A binder for this site on an FCP1 homology domain-containing protein from Bacillales faces a mixed chemical problem. The surface is mostly loops, which present clustered acidic side chains, aromatic rings and exposed backbone, and each asks for a different kind of partner.

The target sequence is: MKLIFLDIDGVLVTSNSLIPSDKYFGHTFDPNCVRKFIEILTATKAKIVISSSWREGRTLTQLQSIFRANGLEDCVIGVTPSFNDETIRGIEIQTYLDAFDDLEGFVIIDDEEEMGELEPFLVVTDFRTGITESVKDDVINRLMMNKQ

The starting binder, a 93-residue minibinder, is: EDLFDELFDIVSKKNSYEVIQAIMEYLFEKGGLDYREASKIYSKFRLKYKRRKKKRLNKKDVEELLDEIKEKFGDSISEEDVEDLIRYIEKVI

Here is the predicted structure of the unmutated complex.
């Protein structure tokens, strides 16, 4: 299975599209980012693990409902553990990876660069634009590589 | 009676995003805010905490949040309202 560790702010929610939802507490996803993310999911068959602060105080079912409300069905399979301290996100992601079976490959999509040893797997976004065409292409290329 | 200090003692030990969500849920369920207003306040503070990298709230953060809530209500927050909020937060977080 291919995995995407997904942030939401600066990835699917951008400073150009700060519109409150009427279906859940928070902003709606930027439609331009959602279209590009659908292309990623279609090309790679990757599944999503939420690494975002959006997972705080929410169940997996609630996160899946939020994604469905934004046109992203049947793609979210889990969340990284939350260490409610100063633990960096890369350690939370690594903890999920250490317990995951059947990993074919993964990427991290996040607007924050501090991933520790996982920085080579990070596709960094700009908070203003989120998933751009170049971000989409990079993610697909990384997940679909057959070398080494 | 320092209800603000009691509220602060409870929420300062909790994740900031869980706190803001619990407070907005309380206000929505008790009829103090409609859903869209609660979502707007939630989103404003969540992004603020992300930009400032705040996983925990200090006293100033709690004051800012309470000031925003007071502004939306147009009335003073009573001691009974604060006590009810404290009990709600302790129940759900």
């Amino acid at each position: 299975m291919k995995l995407i560790f997904l942030d939401i702010d600066g990835v699917l929610v951008t400073s150009n599209s700060l519109i409150p939802s009427d279906k859940y507490f928070g902003h709606t996803f930027d439609p331009n980012c959602v279209r590009k993310f659908i292309e990623i999911l279609t090309a790679t068959k990757a599944k999503i693990v939420i690494s975002s602060s959006w997972r705080e105080g929410r169940t997996l079912t609630q996160l899946q409902s939020i994604f469905r409300a934004n046109g992203l069905e049947d793609c979210v399979i889990g969340v990284t553990p939350s260490f409610n301290d100063e633990t960096i996100r890369g350690i939370e992601i690594q903890t999920y990876l250490d317990a995951f079976d059947d990993l074919e490959g993964f990427v991290i999509i996040d607007d924050e660069e501090e991933m520790g040893e996982l920085e080579p797997f990070l596709v960094v976004t700009d908070f203003r634009t989120g998933i751009t065409e170049s971000v989409k292409d990079d993610v697909i290329n990384r997940l679909m590589m057959n070398k080494q | 009676e320092d209800l603000f200090d009691e509220l602060f003692d409870i929420v300062s030990k909790k994740n900031s995003y869980e706190v803001i969500q619990a407070i907005m849920e309380y206000l929505f369920e008790k009829g103090g805010l409609d859903y869209r207003e609660a979502s707007k306040i939630y989103s404003k503070f969540r992004l603020k905490y992300k930009r400032r990298k705040k996983k925990r709230l200090n006293k100033k953060d709690v004051e800012e949040l309470l000031d925003e809530i007071k502004e939306k209500f147009g009335d003073s927050i009573s001691e009974e309202d604060v006590e009810d909020l404290i009990r709600y937060i302790e129940k759900v977080i």

All structures and binding effects described here are computed, and however plausible, they remain predictions without measurement. Each design is compared with the template, the best binder so far, which at first is the starting sequence. Mutations always refer to the binder.

Taken alone, R56L may well bind the target as tightly as the template. The loop arginine hydrogen-bonds to the backbone of target N84, whereas leucine only grazes that residue. The bond seems dispensable, though a new one from binder Y42 to target R58 may compensate. The template is unchanged.

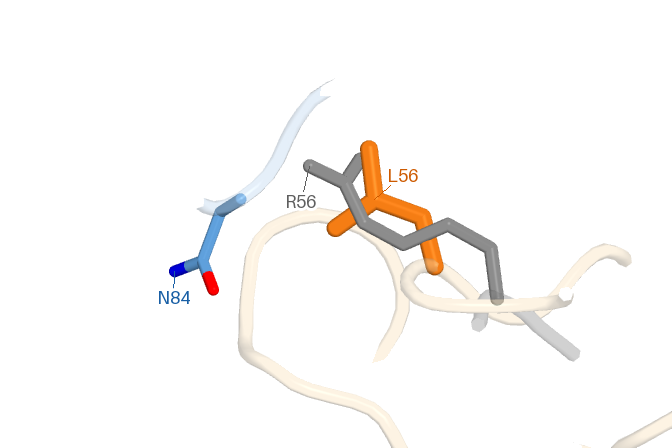
R56L beside target N84, with the old side chain gray, the new one orange and target residues blue. Dashes in these pictures mark polar contacts in a single prediction; the discussion ignores those that don't recur across predictions.

With Y42F, predicted affinity falls. The tyrosine, in helix 3, lies against target F25 and G26. Phenylalanine keeps F25 but trades G26 for R58, and binder Y35 loses a hydrogen bond to the target backbone. The hydroxyl may help seat the ring, although the contacts do not clearly explain the loss.

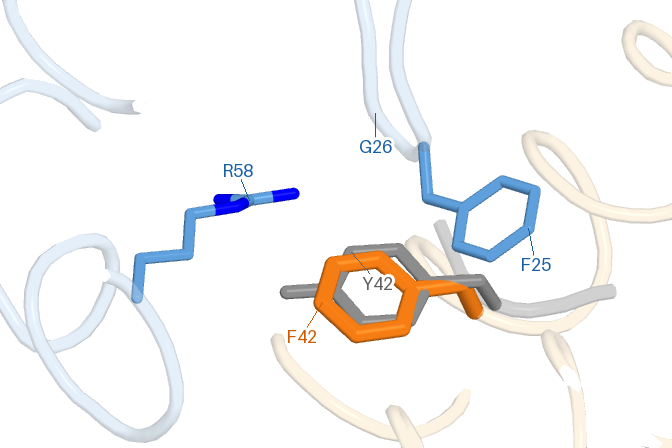
Y42F with target F25, G26 and R58.

The K40L design, set against the template, is predicted to be an equivalent binder. Both side chains rest on target P20 from helix 3, so a hydrocarbon stretch seems sufficient there. Binder Y35 loses backbone hydrogen bonds here too, without net cost. The mutation is not kept.

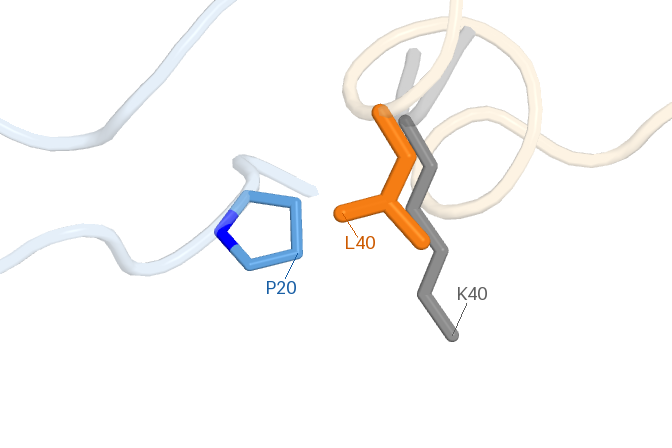
K40L with target P20.

When Y17K, Q21R, L47E and R51S are present, the binder's modelled hold loosens greatly, and no reliable binding mode emerges. In the template, Y17 of helix 2 lies on target S53 and E56, and L47 of helix 3 on target D9 and F127, while Q21 and R51 are marginal. A glutamate beside the acidic D9 could be repelled, but no single mutation can be blamed.

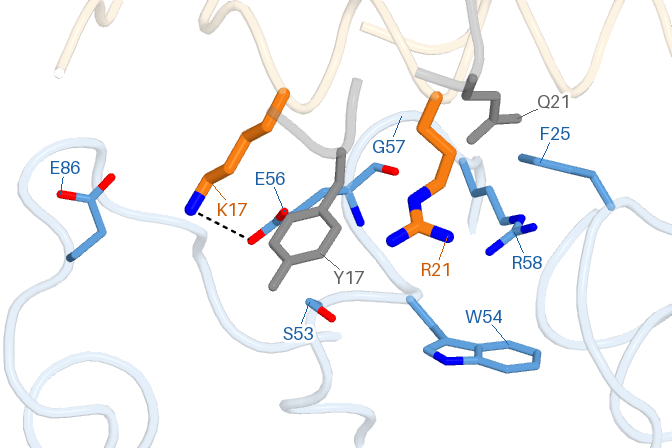
Y17K and Q21R with target F25, S53, W54, E56, G57, R58 and E86.

Introduced together, Y17F, L47K, R51L and K55R give a severely compromised predicted affinity, and the binder cannot be placed with certainty. L47 again gives way to a charged residue, while the loop residue K55, which hydrogen-bonds to the backbone of target D85, becomes bulkier. Losing leucine's nonpolar contact is one possible cause among several.

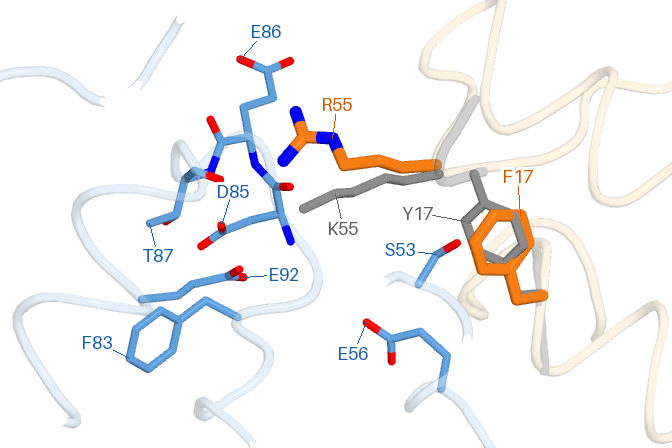
K55R and Y17F, laid onto the earlier design's pose, with target S53, E56, F83, D85, E86, T87 and E92.

Per the model, combining K14R, Y42K and R46H probably lowers affinity sharply, leaving no dependable complex. Binder K14 has no lasting contact, but R46 in helix 3 forms a salt bridge with target D9, hydrogen-bonds to S53 and leans on W54. Histidine is shorter and mostly neutral, so it is unlikely to do the same, and lysine at 42 removes a ring from target F25.

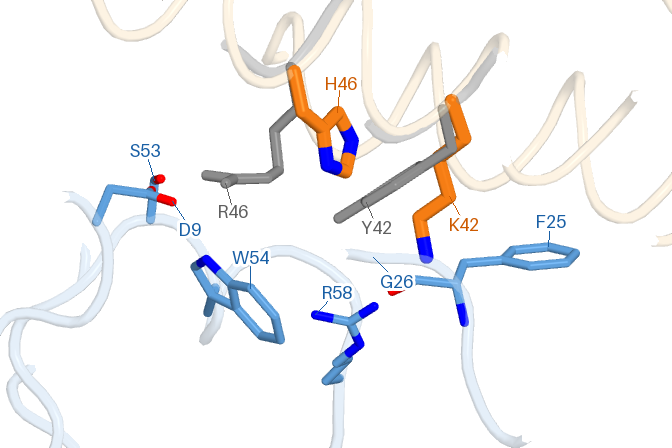
Y42K and R46H, laid onto the earlier design's pose, with target D9, F25, G26, S53, W54 and R58.

On its own, N15Y may well bind far less tightly than the template. The small loop asparagine touches target E56 and hydrogen-bonds to N84. With tyrosine, no trustworthy arrangement is found, which suggests that the ring is too large or disturbs the loop.

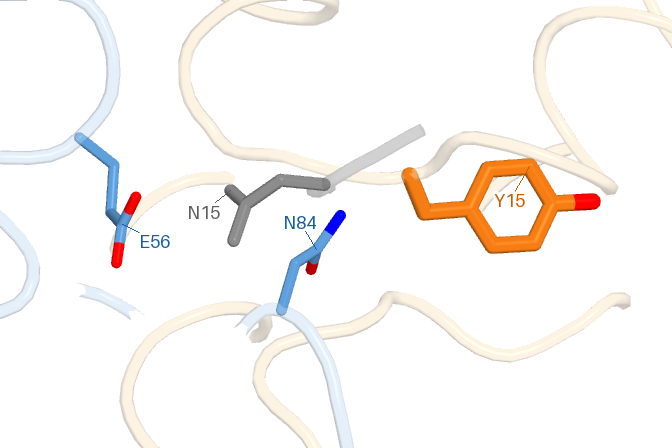
N15Y, laid onto the earlier design's pose, with target E56 and N84.

With Q21L, computed affinity rises. Glutamine in helix 2 only skims the target, whereas leucine settles against its F25, G57 and R58. Binder F28 also reaches target F25, and binder Y42 hydrogen-bonds to target R58. Leucine probably completes a nonpolar enclosure around the target's ring. This design becomes the template.

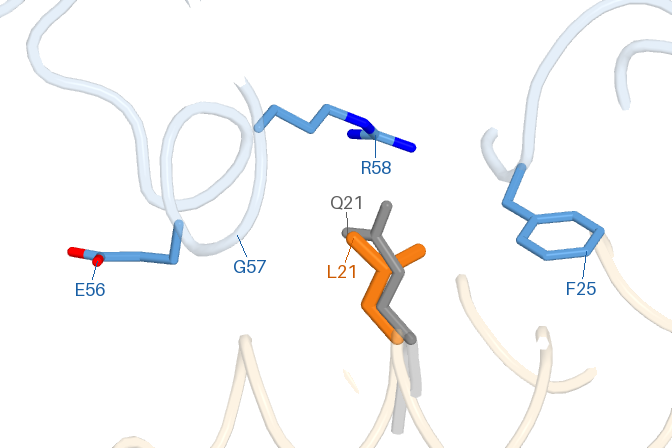
Q21L with target F25, E56, G57 and R58.

The design carrying E25Q, L47K, K50N and K55N is predicted to be a much weaker binder than the new template. Binder K50, in helix 3, had salt bridges to target D7 and D111, and binder K55 had one to target E92. The binder shifts, and positions 47, 50 and 55 all disengage. Its Q25 gains hydrogen bonds to target R58 and the F25 backbone, apparently too little to offset the lost contacts.

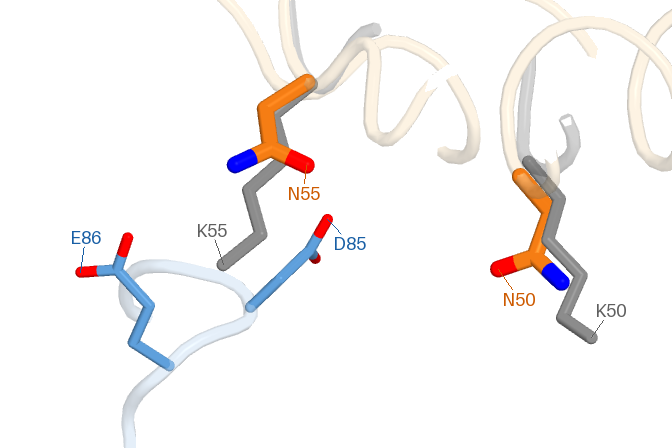
K55N and K50N, with the old binder laid onto the new pose, and target D85 and E86.

With L21T, L47H and R56N in place, the hold is expected to loosen greatly, and no credible placement remains. Small, polar threonine replaces the leucine beside target F25, histidine replaces the leucine beside target F127, and the arginine bonded to target N84 is lost. The leucines are the likelier causes, since R56 was replaceable earlier.

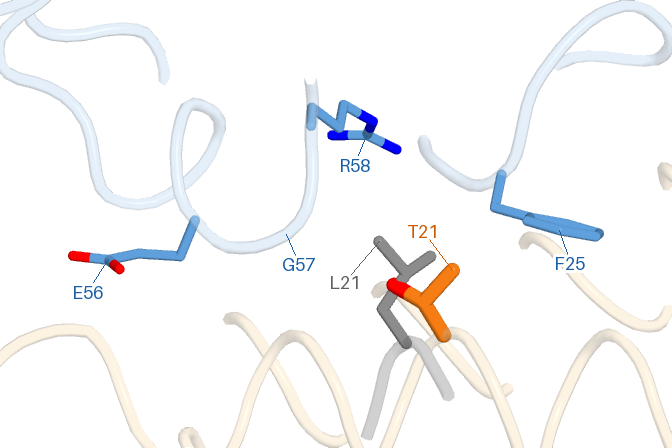
L21T with target F25, E56, G57 and R58.

Introduced singly, Y17F gives a predicted affinity that is conserved. Phenylalanine covers target S53 and E56 as tyrosine does, so the hydroxyl seems unnecessary. This also makes Y17F an unlikely culprit in the earlier combination that contained it. The template keeps its tyrosine.

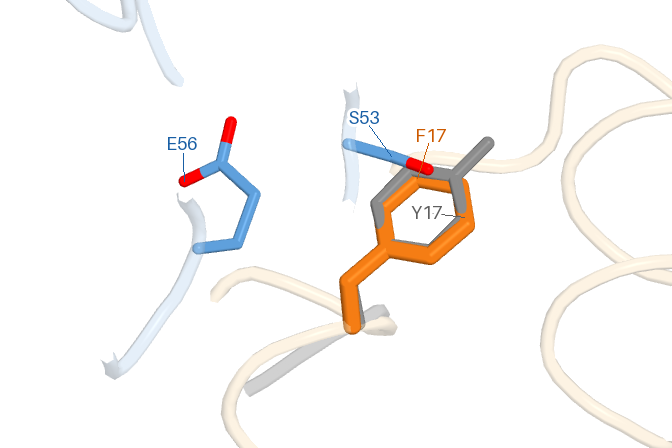
Y17F with target S53 and E56.

Per the model, F28M, S39R and K53E together probably lower affinity steeply, and the docking becomes uncertain. Binder F28 in helix 2 touches target F25, while the loop residue K53 hardly reaches the target. Binder S39 in helix 3 nestles against target P20 and F25 and hydrogen-bonds to the backbone of S21 and Y24. Arginine may not fit so close a space, though it is not tested alone.

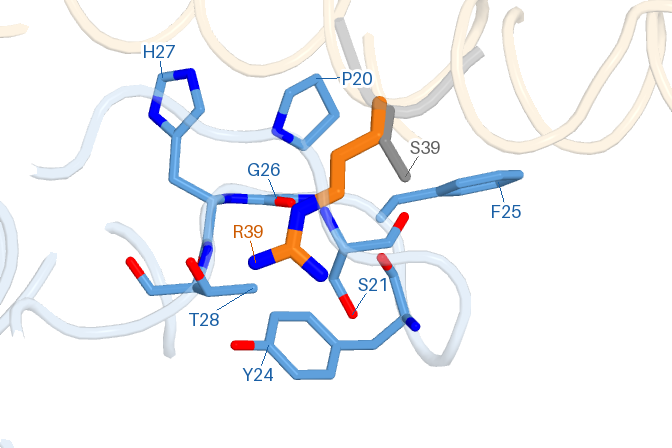
S39R, laid onto the earlier design's pose, with target P20, S21, Y24, F25, G26, H27 and T28.

Taken alone, R36Q may well bind as tightly as the template. The helix 3 arginine brushes target P20, S21 and D22, and glutamine rests on D22. Arginine formed no salt bridge with that aspartate, so its charge probably contributed little. The template stands.

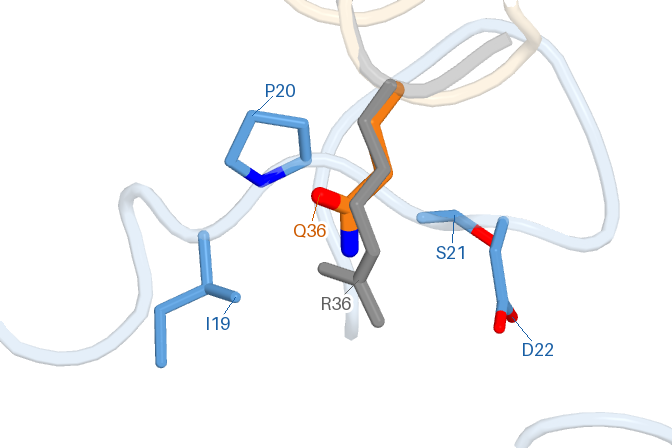
R36Q with target I19, P20, S21 and D22.

With Y42H, predicted affinity drops sharply and no convincing complex forms. Tyrosine covers target F25 and G26 and, in this template, hydrogen-bonds to R58. Histidine is smaller and more polar. Together with the milder loss for phenylalanine, this suggests that both the ring's size and its hydroxyl count.

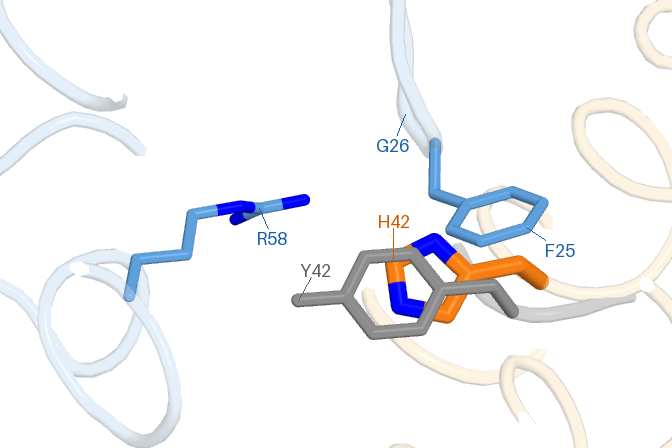
Y42H with target F25, G26 and R58.

The design combining E18K, F28L, S39N and K50E is computed to be about equivalent to the template. In helix 2, K18 keeps contact with target E56 but leaves G57, and L28 largely withdraws from target F25. Binder N39 hydrogen-bonds to the backbone of target S21 and G26. Binder E50 gives up its salt bridges and sits near the like charge of target D9, though it hydrogen-bonds to S53. Gains may be masking losses, but those salt bridges appear not to be essential. The design is not adopted.

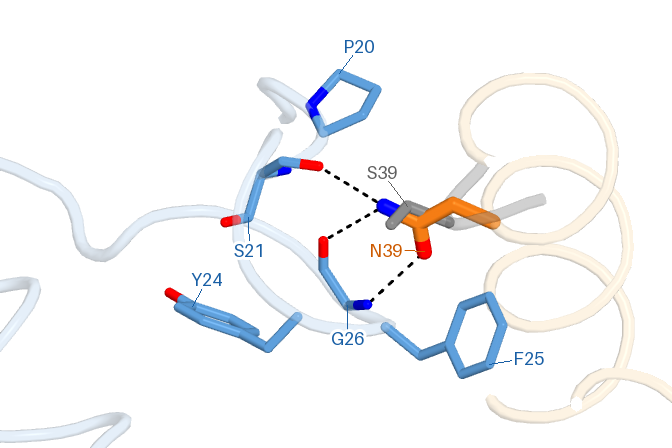
S39N with target P20, S21, Y24, F25 and G26.

Provided Y35F, S39N and R56I are present, the hold is predicted to tighten. In helix 3, F35 forgoes tyrosine's backbone hydrogen bonds but still lies on target D22, Y24 and F25. The amide of binder N39 bonds to the backbone of target S21, Y24 and G26, a good chemical match for an exposed loop. I56 only grazes target N84, and binder Y42 loses its bond to target R58, so that bond alone cannot explain tyrosine's value. N39 is a plausible source of the gain, but is not isolated. All three mutations enter the template.

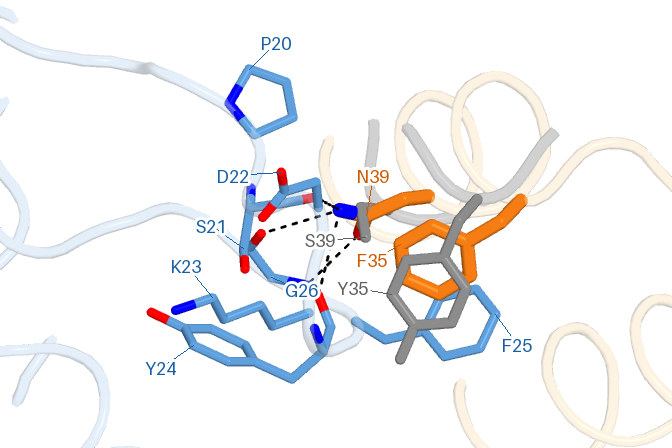
Y35F and S39N with target P20, S21, D22, K23, Y24, F25 and G26.

Introduced together, Y17F, E18K, S43N and V92S give an improved predicted affinity. F17 keeps tyrosine's contacts, and K18 removes a negative charge from beside target E56. In helix 3, S43 scarcely met the target, whereas N43 hydrogen-bonds to the G26 backbone and lies against H27. Binder R46 gains a hydrogen bond to target H27, and S92 in helix 5 stays off the interface. Charge relief and the new amide are likely contributors, though their shares are unknown. All four mutations are kept.

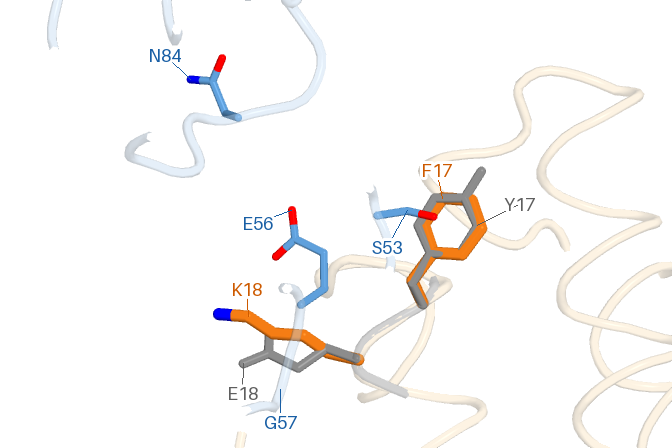
E18K and Y17F with target S53, E56, G57 and N84.

This last design is the best overall, predicted to bind far better than the start. It carries Y17F, E18K, Q21L, Y35F, S39N, S43N, R56I and V92S.

Its sequence is: EDLFDELFDIVSKKNSFKVILAIMEYLFEKGGLDFREANKIYNKFRLKYKRRKKKILNKKDVEELLDEIKEKFGDSISEEDVEDLIRYIEKSI

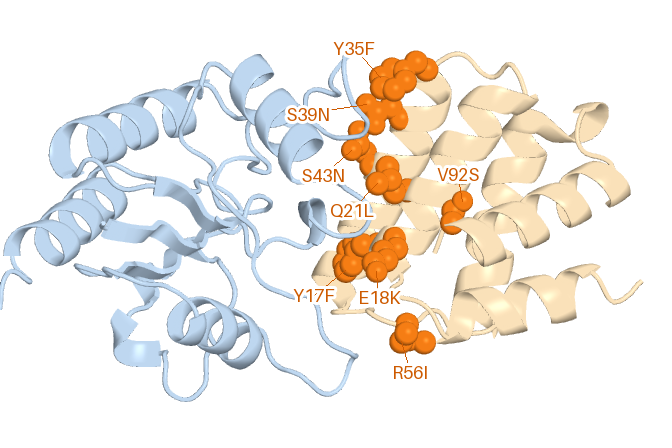
The final complex, with the target pale blue, the binder pale orange and side chains that differ from the start as orange spheres.

The predictions favor a binder that encloses target F25, using L21, M24, E25, F28, F35, A38 and Y42. Leucine at 21 and tyrosine at 42 have the firmest support from single mutations. Along the neighboring target backbone, the best design uses compact hydrogen-bonding asparagines at 39 and 43. It meets the target's acidic D7, D9 and D111 with R46 and K50, although K50 can be replaced in one combination. Near target E56, it places a small N15, an aromatic ring at 17 and lysine at 18. Leucine at 47, against target F127, seems worth keeping, since every design that replaces it scores far worse, though always alongside other mutations.

The predictions disfavor tyrosine at 15 and phenylalanine or histidine at 42, and less certainly arginine at 39, histidine at 46 and polar or charged residues at 21 and 47. Binder positions 36, 40 and 56 appear to leave room for variation.